# Editing a minibinder against a Marinobacter AraC family regulator

Our starting design is a 74-residue minibinder that lays a helix and a strand against an AraC family transcriptional regulator from Marinobacter, possibly just one domain of it.

The target: MLGNAHSPLRTTWTLLVLVVFLLTGRHGLAGDAQTPDGALEIERLKGEVAALSQELIELQQAAFYPADTRFFLFLSLASNDGLTPESIEIAIDGRPVVSHLYSEREKLSLQRGGAQALYTGNLSLGEHRLDITLAAQAQNDRYVRRESSLTFRKRAGETTIELQLAASPPDFEPSITLQDWQ

The starting binder: MKKLEMFLFLKKLPPGYSVIFNFRRDDGKDYLLDVAVIEEDKYLVQIEDEKGNIVHPEEEIESKKELKEFIKNL

Modelled complex:
């Protein structure tokens, strides 16, 4: 049995590669790029462009709404205590993001326990401030106005905030409660 | 509200919740989409104009795929 049989093979392999390369020439290995059939190549490229275009649309949607910074804002009535919104204005970190006047149909939906989708977007991680101006109608057709400044912490992952409107006894003052969905 | 945003909101809602969306059609008029989540993969949808006239009567949707198609065709 040869104790060191692979040393001659390593040298032989190098020489064989060089000899084969010199004998066959270089043109077959480093030759011109092929010219494919133009008609068949065009049809293949059309199919690839269509598939790539769909993939790009999906990537653009994911890039506009990345899950780690995603923020959702809902509004609901916390109880049936007679408070009905007339208008709401919301700023996030001083930037206005919502200005809305409620229609009678929207008021009816909220009174039935529906939620309003107010705002969705992306917020940087960390502390944020909501500045809310609510005009509402309370019991006995009393108009009330409430300004609130609330803070919350945006964590990684989707953050959902529900603003619950109420006017609870004994004073029936409008209140805005922030509920974070986990 | 954009159609993608509506679908993102709807994916967040647990069963027993309903939500309203404002959207505008090509006629330049505003509409309300009301969606109730009855249970996993079951929804009730209805569309009204801003005057309260029913534009699309209440319809039962029985999958997330069907819901996505409904939203795409608003």
């Amino acid at each position: 049995m040869l104790g060191n049989a692979h040393s001659p093979l390593r040298t032989t392999w190098t020489l064989l590669v060089l000899v084969v390369f010199l004998l066959t020439g270089r043109h077959g290995l480093a030759g011109d790029a092929q010219t494919p059939d133009g008609a068949l190549e065009i049809e293949r490229l059309k199919g690839e462009v269509a598939a790539l275009s769909q993939e790009l649309i999906e990537l653009q949607q994911a890039a506009f709404y990345p899950a780690d910074t995603r923020f959702f804002l809902f509004l609901s009535l916390a109880s049936n205590d007679g408070l009905t919104p007339e208008s709401i204005e919301i700023a996030i970190d001083g930037r206005p993001v919502v200005s809305h006047l409620y229609s009678e149909r929207e008021k009816l939906s909220l009174q039935r326990g529906g939620a309003q989708a107010l705002y969705t977007g992306n917020l940087s991680l960390g502390e944020h401030r909501l500045d809310i101006t609510l005009a509402a109608q309370a019991q006995n057709d009393r108009y009330v106005r409430r300004e609130s400044s609330l803070t919350f912490r945006k964590r990684a992952g989707e953050t959902t905030i529900e603003l619950q409107l109420a006017a609870s006894p004994p004073d029936f003052e409008p209140s805005i409660t922030l509920q974070d969905w986990q | 509200m954009k159609k993608l945003e509506m679908f993102l909101f709807l994916k967040k809602l647990p069963p027993g919740y309903s939500v309203i969306f404002n959207f505008r059609r090509d006629d330049g008029k505003d509409y309300l989409l009301d969606v109730a989540v009855i249970e996993e993969d079951k929804y009730l949808v209805q569309i009204e104009d801003e005057k309260g006239n029913i534009v699309h009567p209440e319809e039962e949707i029985e999958s997330k795929k069907e819901l996505k198609e409904f939203i795409k065709n608003l």

The binder's first helix rests against the target's Tyr65, Phe72 and Phe74. Its first strand pairs, backbone to backbone, with the target's Ala115 and Ala117, while later strands reach the target's Arg105 and Glu106.

Every structure and outcome here comes from computation, not experiment. We compare each candidate with the parent sequence, the best one up to that point. Edited positions are always the binder's, and the partners they touch are the target's.

## p.Val19Arg + p.Ile20Thr + p.Phe21Lys

We begin on the first strand, where Val19 touches Phe74 and Ala117, Ile20 touches Glu106, Ser109 and Gln116, and Phe21 touches Ala117. The candidate ranks far worse, with no reliable placement on the target. Making this whole nonpolar stretch polar or charged probably undermines the pairing.

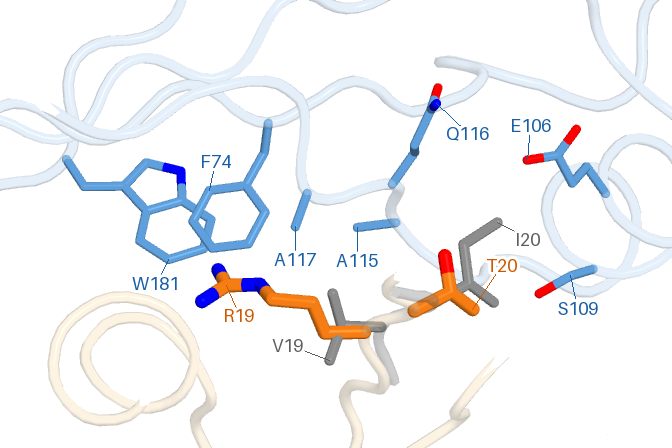
Binder edits p.Ile20Thr and p.Val19Arg are overlaid on the earlier pose near the target's Phe74, Glu106 and Ala117, with old side chains gray, new ones orange and target residues blue. In every panel, a dashed line is a polar contact in that particular model; the text counts only contacts that most of the models share.

## p.Asp34Glu

Asp34, on the second strand, only grazes Ser109. Lengthening it is predicted to be harmless, but no improvement. In a shifted pose, glutamate forms a salt bridge with Arg105 and a hydrogen bond with Ser109. Perhaps these bonds barely repay the water they displace. We keep the parent sequence.

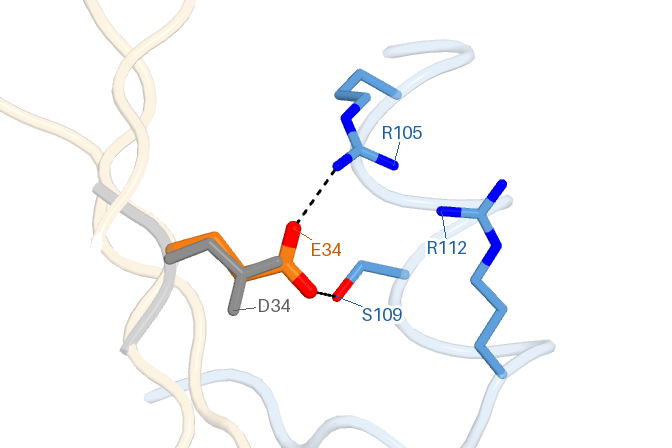
The edit p.Asp34Glu appears with the target's Arg105, Ser109 and Arg112.

## p.Leu4Phe + p.Phe9Ile + p.Lys12Asp

Now to the helix. Leu4 meets Gln61 and Tyr65, Phe9 spans Phe72, Phe74, Ala117, Tyr119 and Thr120, and Lys12 touches Phe72 and pairs with Glu158. Predicted affinity falls. The pose moves, Phe4 adds Ala62, and Ile9 retains only the two phenylalanines. Asp12 puts a negative charge beside Glu158, a plausible penalty that we cannot separate from the rest.

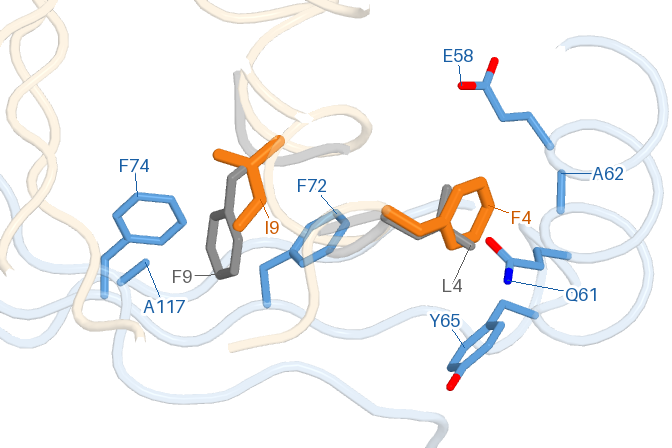
Here are p.Phe9Ile and p.Leu4Phe near the target's Tyr65, Phe72 and Phe74, with the old binder overlaid on the new pose.

## p.Ile20Phe

Ile20 lies against Glu106, Ser109 and Gln116, with its backbone bonded to Ala115 and Ala117. Phenylalanine here is predicted to be helpful. The ring adds side-chain contact with Leu110 and Ala115, although only the Ala115 backbone bond persists in this model. A broad, flat group likely fills the space between the target's helix and strand better. This becomes the parent sequence.

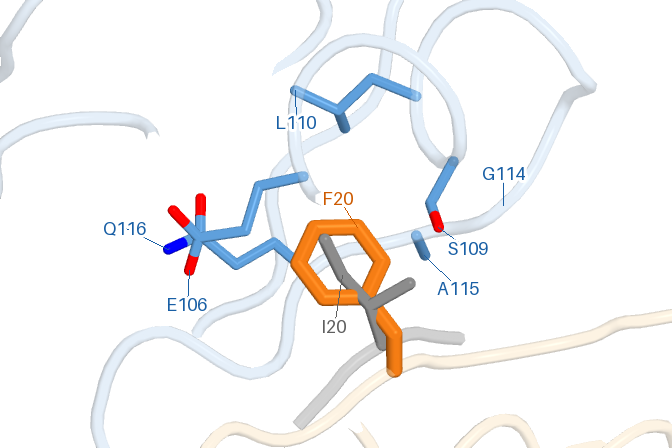
The edit p.Ile20Phe sits among the target's Glu106, Ser109, Leu110 and Gln116.

## p.Phe9Glu

Phe9 covers the largely nonpolar patch around Phe72, Phe74 and Tyr119. With glutamate, predicted affinity falls sharply. The new side chain still touches both phenylalanines and hydrogen-bonds to Thr120, but loses Ala117 and Tyr119. Holding a charge against those rings is probably costly.

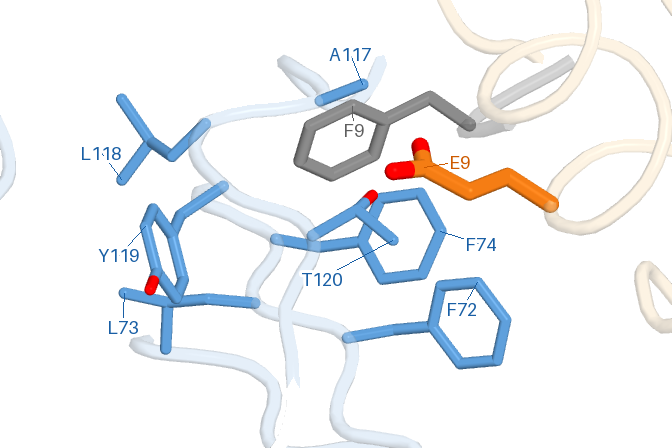
We see p.Phe9Glu with the target's Phe72, Phe74, Tyr119 and Thr120.

## p.Phe9Val + p.Phe20Leu

Here two rings become smaller aliphatic groups: Phe9 on the Phe72 patch, and Phe20 beside Leu110. The pair is predicted to be very harmful, and the model finds no dependable pose. Shrinking both may leave too little surface in contact, though we cannot divide the blame.

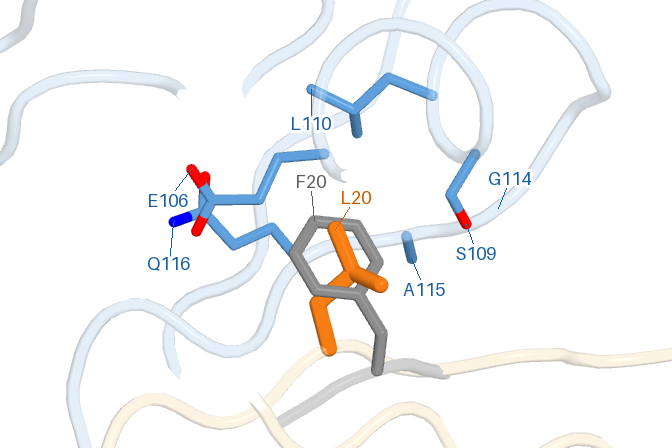
The edit p.Phe20Leu is drawn with the target's Glu106, Leu110 and Gln116.

## p.Phe20Thr

Phe20 reaches Glu106, Ser109, Leu110, Ala115 and Gln116. Threonine alone ranks far worse. The binder shifts, and Thr20 merely brushes Ala115, with no backbone bond. A short, polar side chain seems unable to fill this site.

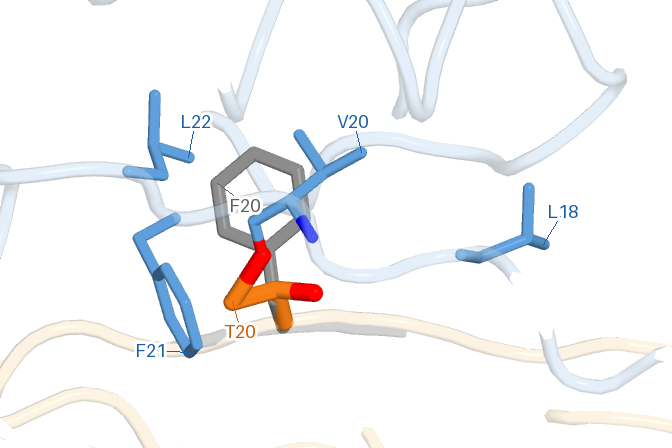
With the old binder overlaid on the new pose, p.Phe20Thr appears with the target's Leu18, Val20, Phe21 and Leu22.

## p.Leu32Tyr

Leu32 leans against Arg105. Tyrosine leaves predicted affinity about level. It touches Arg105 and Glu106 and hydrogen-bonds to Ser103, but the pose shifts and the binder's Glu5 and Asn22 lose their bonds to Tyr65 and Glu106. Gains and losses may cancel, and the parent sequence stands.

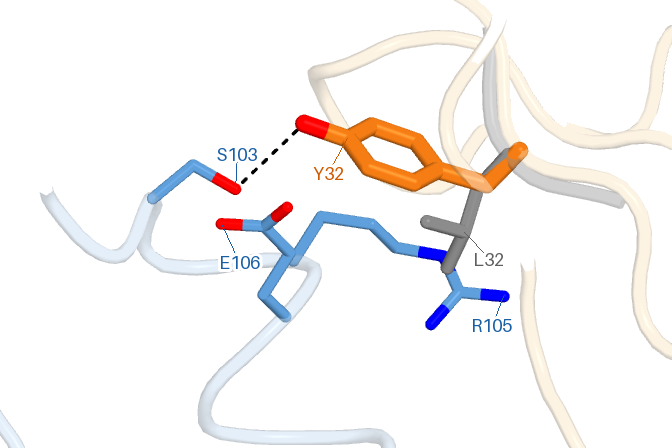
The edit p.Leu32Tyr is shown by the target's Ser103, Arg105 and Glu106, with the old binder overlaid on the new pose.

## p.Met1Trp + p.Lys12Tyr + p.Phe20Asn

Met1 touches Ala117, Lys12 meets Phe72 and Glu158, and Phe20 sits by Leu110. Changing all three is predicted to be very harmful, leaving no trustworthy pose. Small, polar Asn20 is a suspect, given threonine's result, but the other edits add bulk and remove a salt-bridging charge.

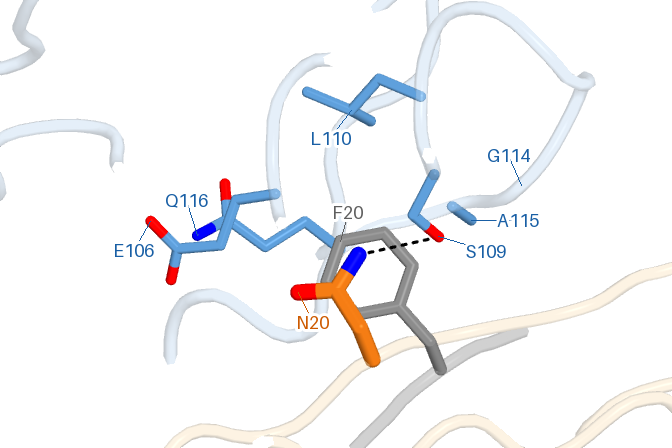
Here is p.Phe20Asn with the target's Ser109, Leu110 and Gln116.

## p.Phe20Met

What if the ring lying against Ser109, Leu110 and Ala115 becomes a flexible nonpolar chain? The candidate ranks worse. In a shifted pose, methionine bonds through its backbone to Ala115 and Ala117 and still reaches Glu106, Leu110 and Gln116, but loses side-chain contact with Ser109 and Ala115. Shape apparently matters alongside hydrophobicity.

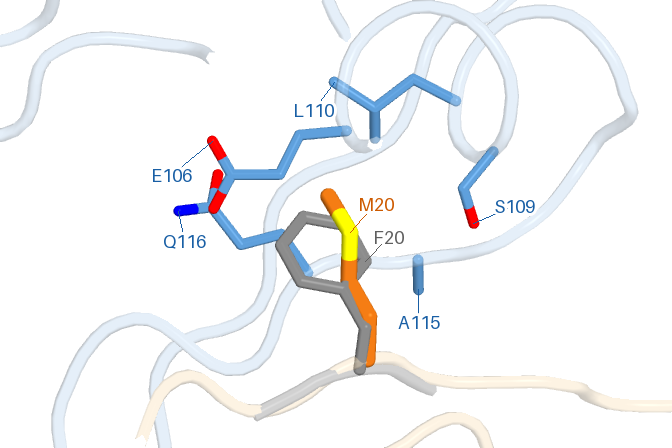
The edit p.Phe20Met lies near the target's Glu106, Leu110 and Gln116, with the old binder overlaid on the new pose.

## p.Phe7Leu + p.Pro14Gln + p.Asp34Phe

Phe7 has no steady partner, Pro14 touches Trp181, and Asp34 now forms a salt bridge with Arg105. Predicted affinity rises, and we carry all three edits forward. Phe34 rests against Arg105, while Leu7 and Gln14 make no lasting contact. As the pose shifts, the binder's Leu8 gains Arg70 and its Lys12 gains Phe74 and Thr160, but its Leu13 leaves Phe74 and Trp181. An aromatic ring can suit arginine, though no edit earns the credit alone.

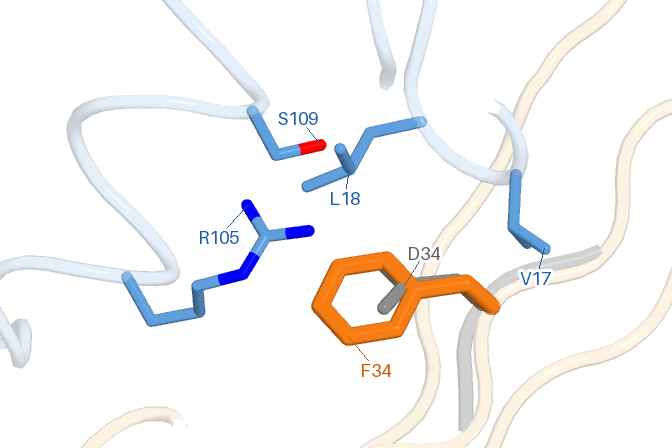
We see p.Asp34Phe with the target's Arg105 and Ser109, the old binder overlaid on the new pose.

## p.Leu4Ile + p.Phe9Ser

In this parent sequence, Leu4 has no steady contact, while Phe9 still spans the patch from Phe72 to Thr120. The candidate ranks better, so both edits stay. The binder resettles, with Ile4 against Gln61 and Tyr65, and Ser9 touching Phe72 and hydrogen-bonding to Thr120. Its Met1 gains Tyr119 and its Leu13 regains Phe74. Serine may make glutamate's hydrogen bond without the cost of a charge, but we never see it apart from Ile4.

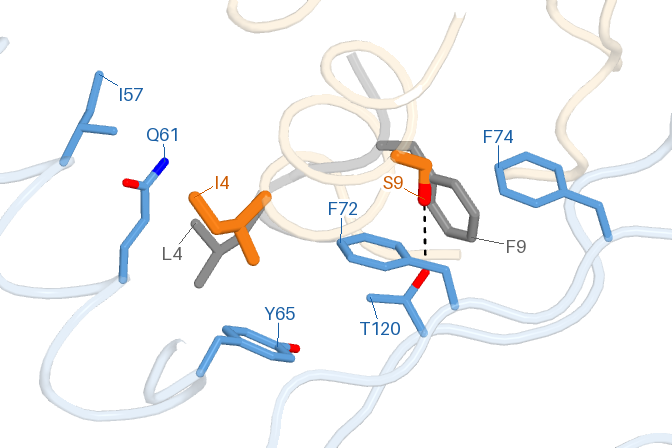
Edits p.Phe9Ser and p.Leu4Ile appear with the target's Gln61, Tyr65, Phe72 and Thr120, the old binder overlaid on the new pose.

## p.Lys2Val + p.Ser18Val + p.Phe20Gln

Lys2 skims Tyr65, Ser18 bonds through its backbone to Ala115, and Phe20 occupies its site by Leu110. The combination is predicted to be harmful. Val2 has no steady partner, and Val18 keeps the backbone bond. Gln20 hydrogen-bonds to Glu106 but gives up Ser109 and Leu110, probably a poor trade.

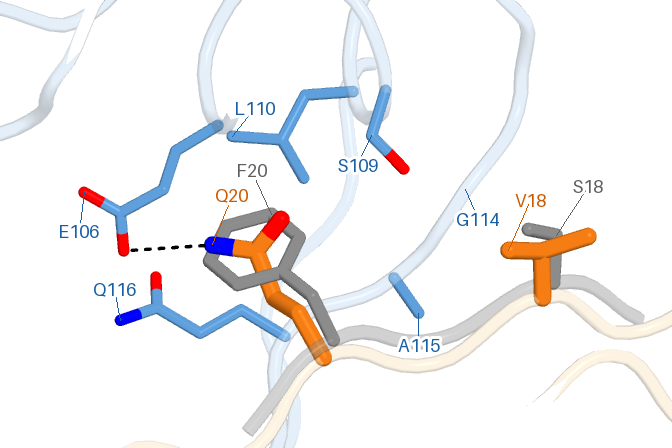
Here p.Phe20Gln and p.Ser18Val are drawn with the target's Glu106, Leu110 and Ala115.

## p.Leu8Phe + p.Phe20Glu

Leu8 nestles among Gln61, Tyr65, Arg70 and Phe72, and Phe20 lies against Glu106 and Leu110. Predicted affinity falls steeply, and no convincing pose emerges. Glu20 could repel Glu106, and Phe8 could crowd its neighbors.

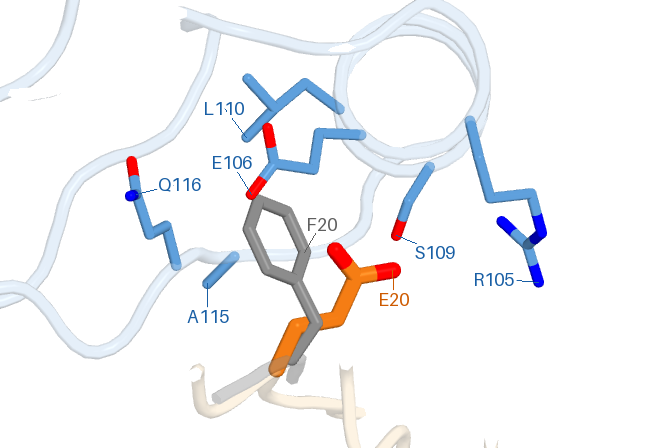
The edit p.Phe20Glu is overlaid on the earlier pose beside the target's Arg105, Glu106 and Leu110.

## p.Glu5His + p.Val19Leu + p.Leu32Tyr

Glu5 meets Tyr65 and Thr120, Val19 touches Phe74 and Ala115 through Ala117, and Leu32 contacts Arg105 and Glu106. This candidate ranks far worse. His5 keeps its partners and adds a bond to Thr120's backbone, Leu19 loses Gln116 and Ala117, and Tyr32 swaps Arg105 for His100. The binder's Ser9 and Leu13 also leave Phe72 and Phe74. Looser packing may contribute, but the contacts do not clearly explain so large a drop.

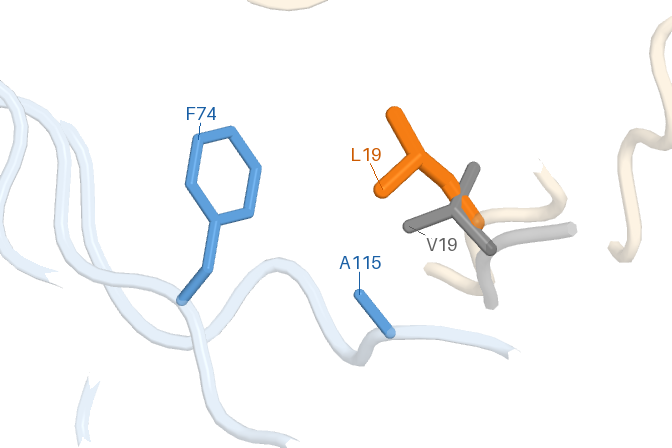
We see p.Val19Leu beside the target's Phe74 and Ala115, with the old binder overlaid on the new pose.

## The design with p.Leu4Ile + p.Phe7Leu + p.Phe9Ser + p.Pro14Gln + p.Ile20Phe + p.Asp34Phe

This is our best design overall. It ranks far better than the start, and its interface is predicted with confidence.

Its sequence: MKKIEMLLSLKKLQPGYSVFFNFRRDDGKDYLLFVAVIEEDKYLVQIEDEKGNIVHPEEEIESKKELKEFIKNL

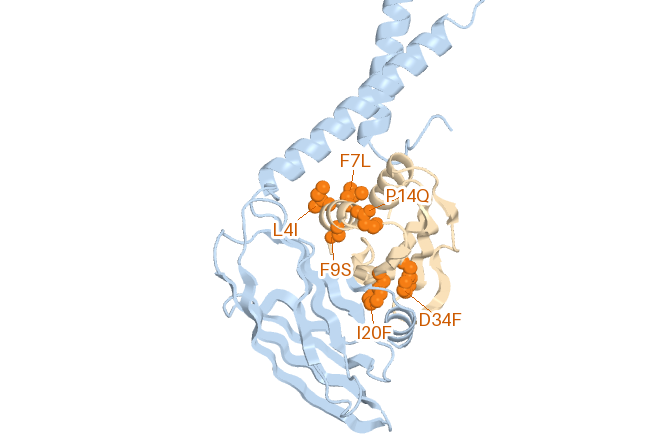
The whole final complex has the target in pale blue, the binder in pale orange and the side chains that differ from the start as orange spheres.

So what does this target want? The predictions favor a strand paired with its Ala115 and Ala117, carrying phenylalanine at binder position 20, the best-supported choice. Compact, nonpolar Val19 beside it covers the target's Phe74.

Along the binder's helix, they favor aliphatic residues at 4 and 8 against the target's Tyr65, and lysine at 12 opposite its Glu158. Position 9 can hold phenylalanine or, alongside Ile4, a small neutral serine that bonds to the target's Thr120. Around the target's Arg105, the favored design places Leu32, Phe34 and a salt-bridging Glu48, though their separate contributions are unknown.

The predictions disfavor glutamate at binder position 9, small or polar side chains at 20 and, less certainly, charges along that strand or an acid at 12. Extra polar bonds at 32 and 34 bring no predicted gain on their own.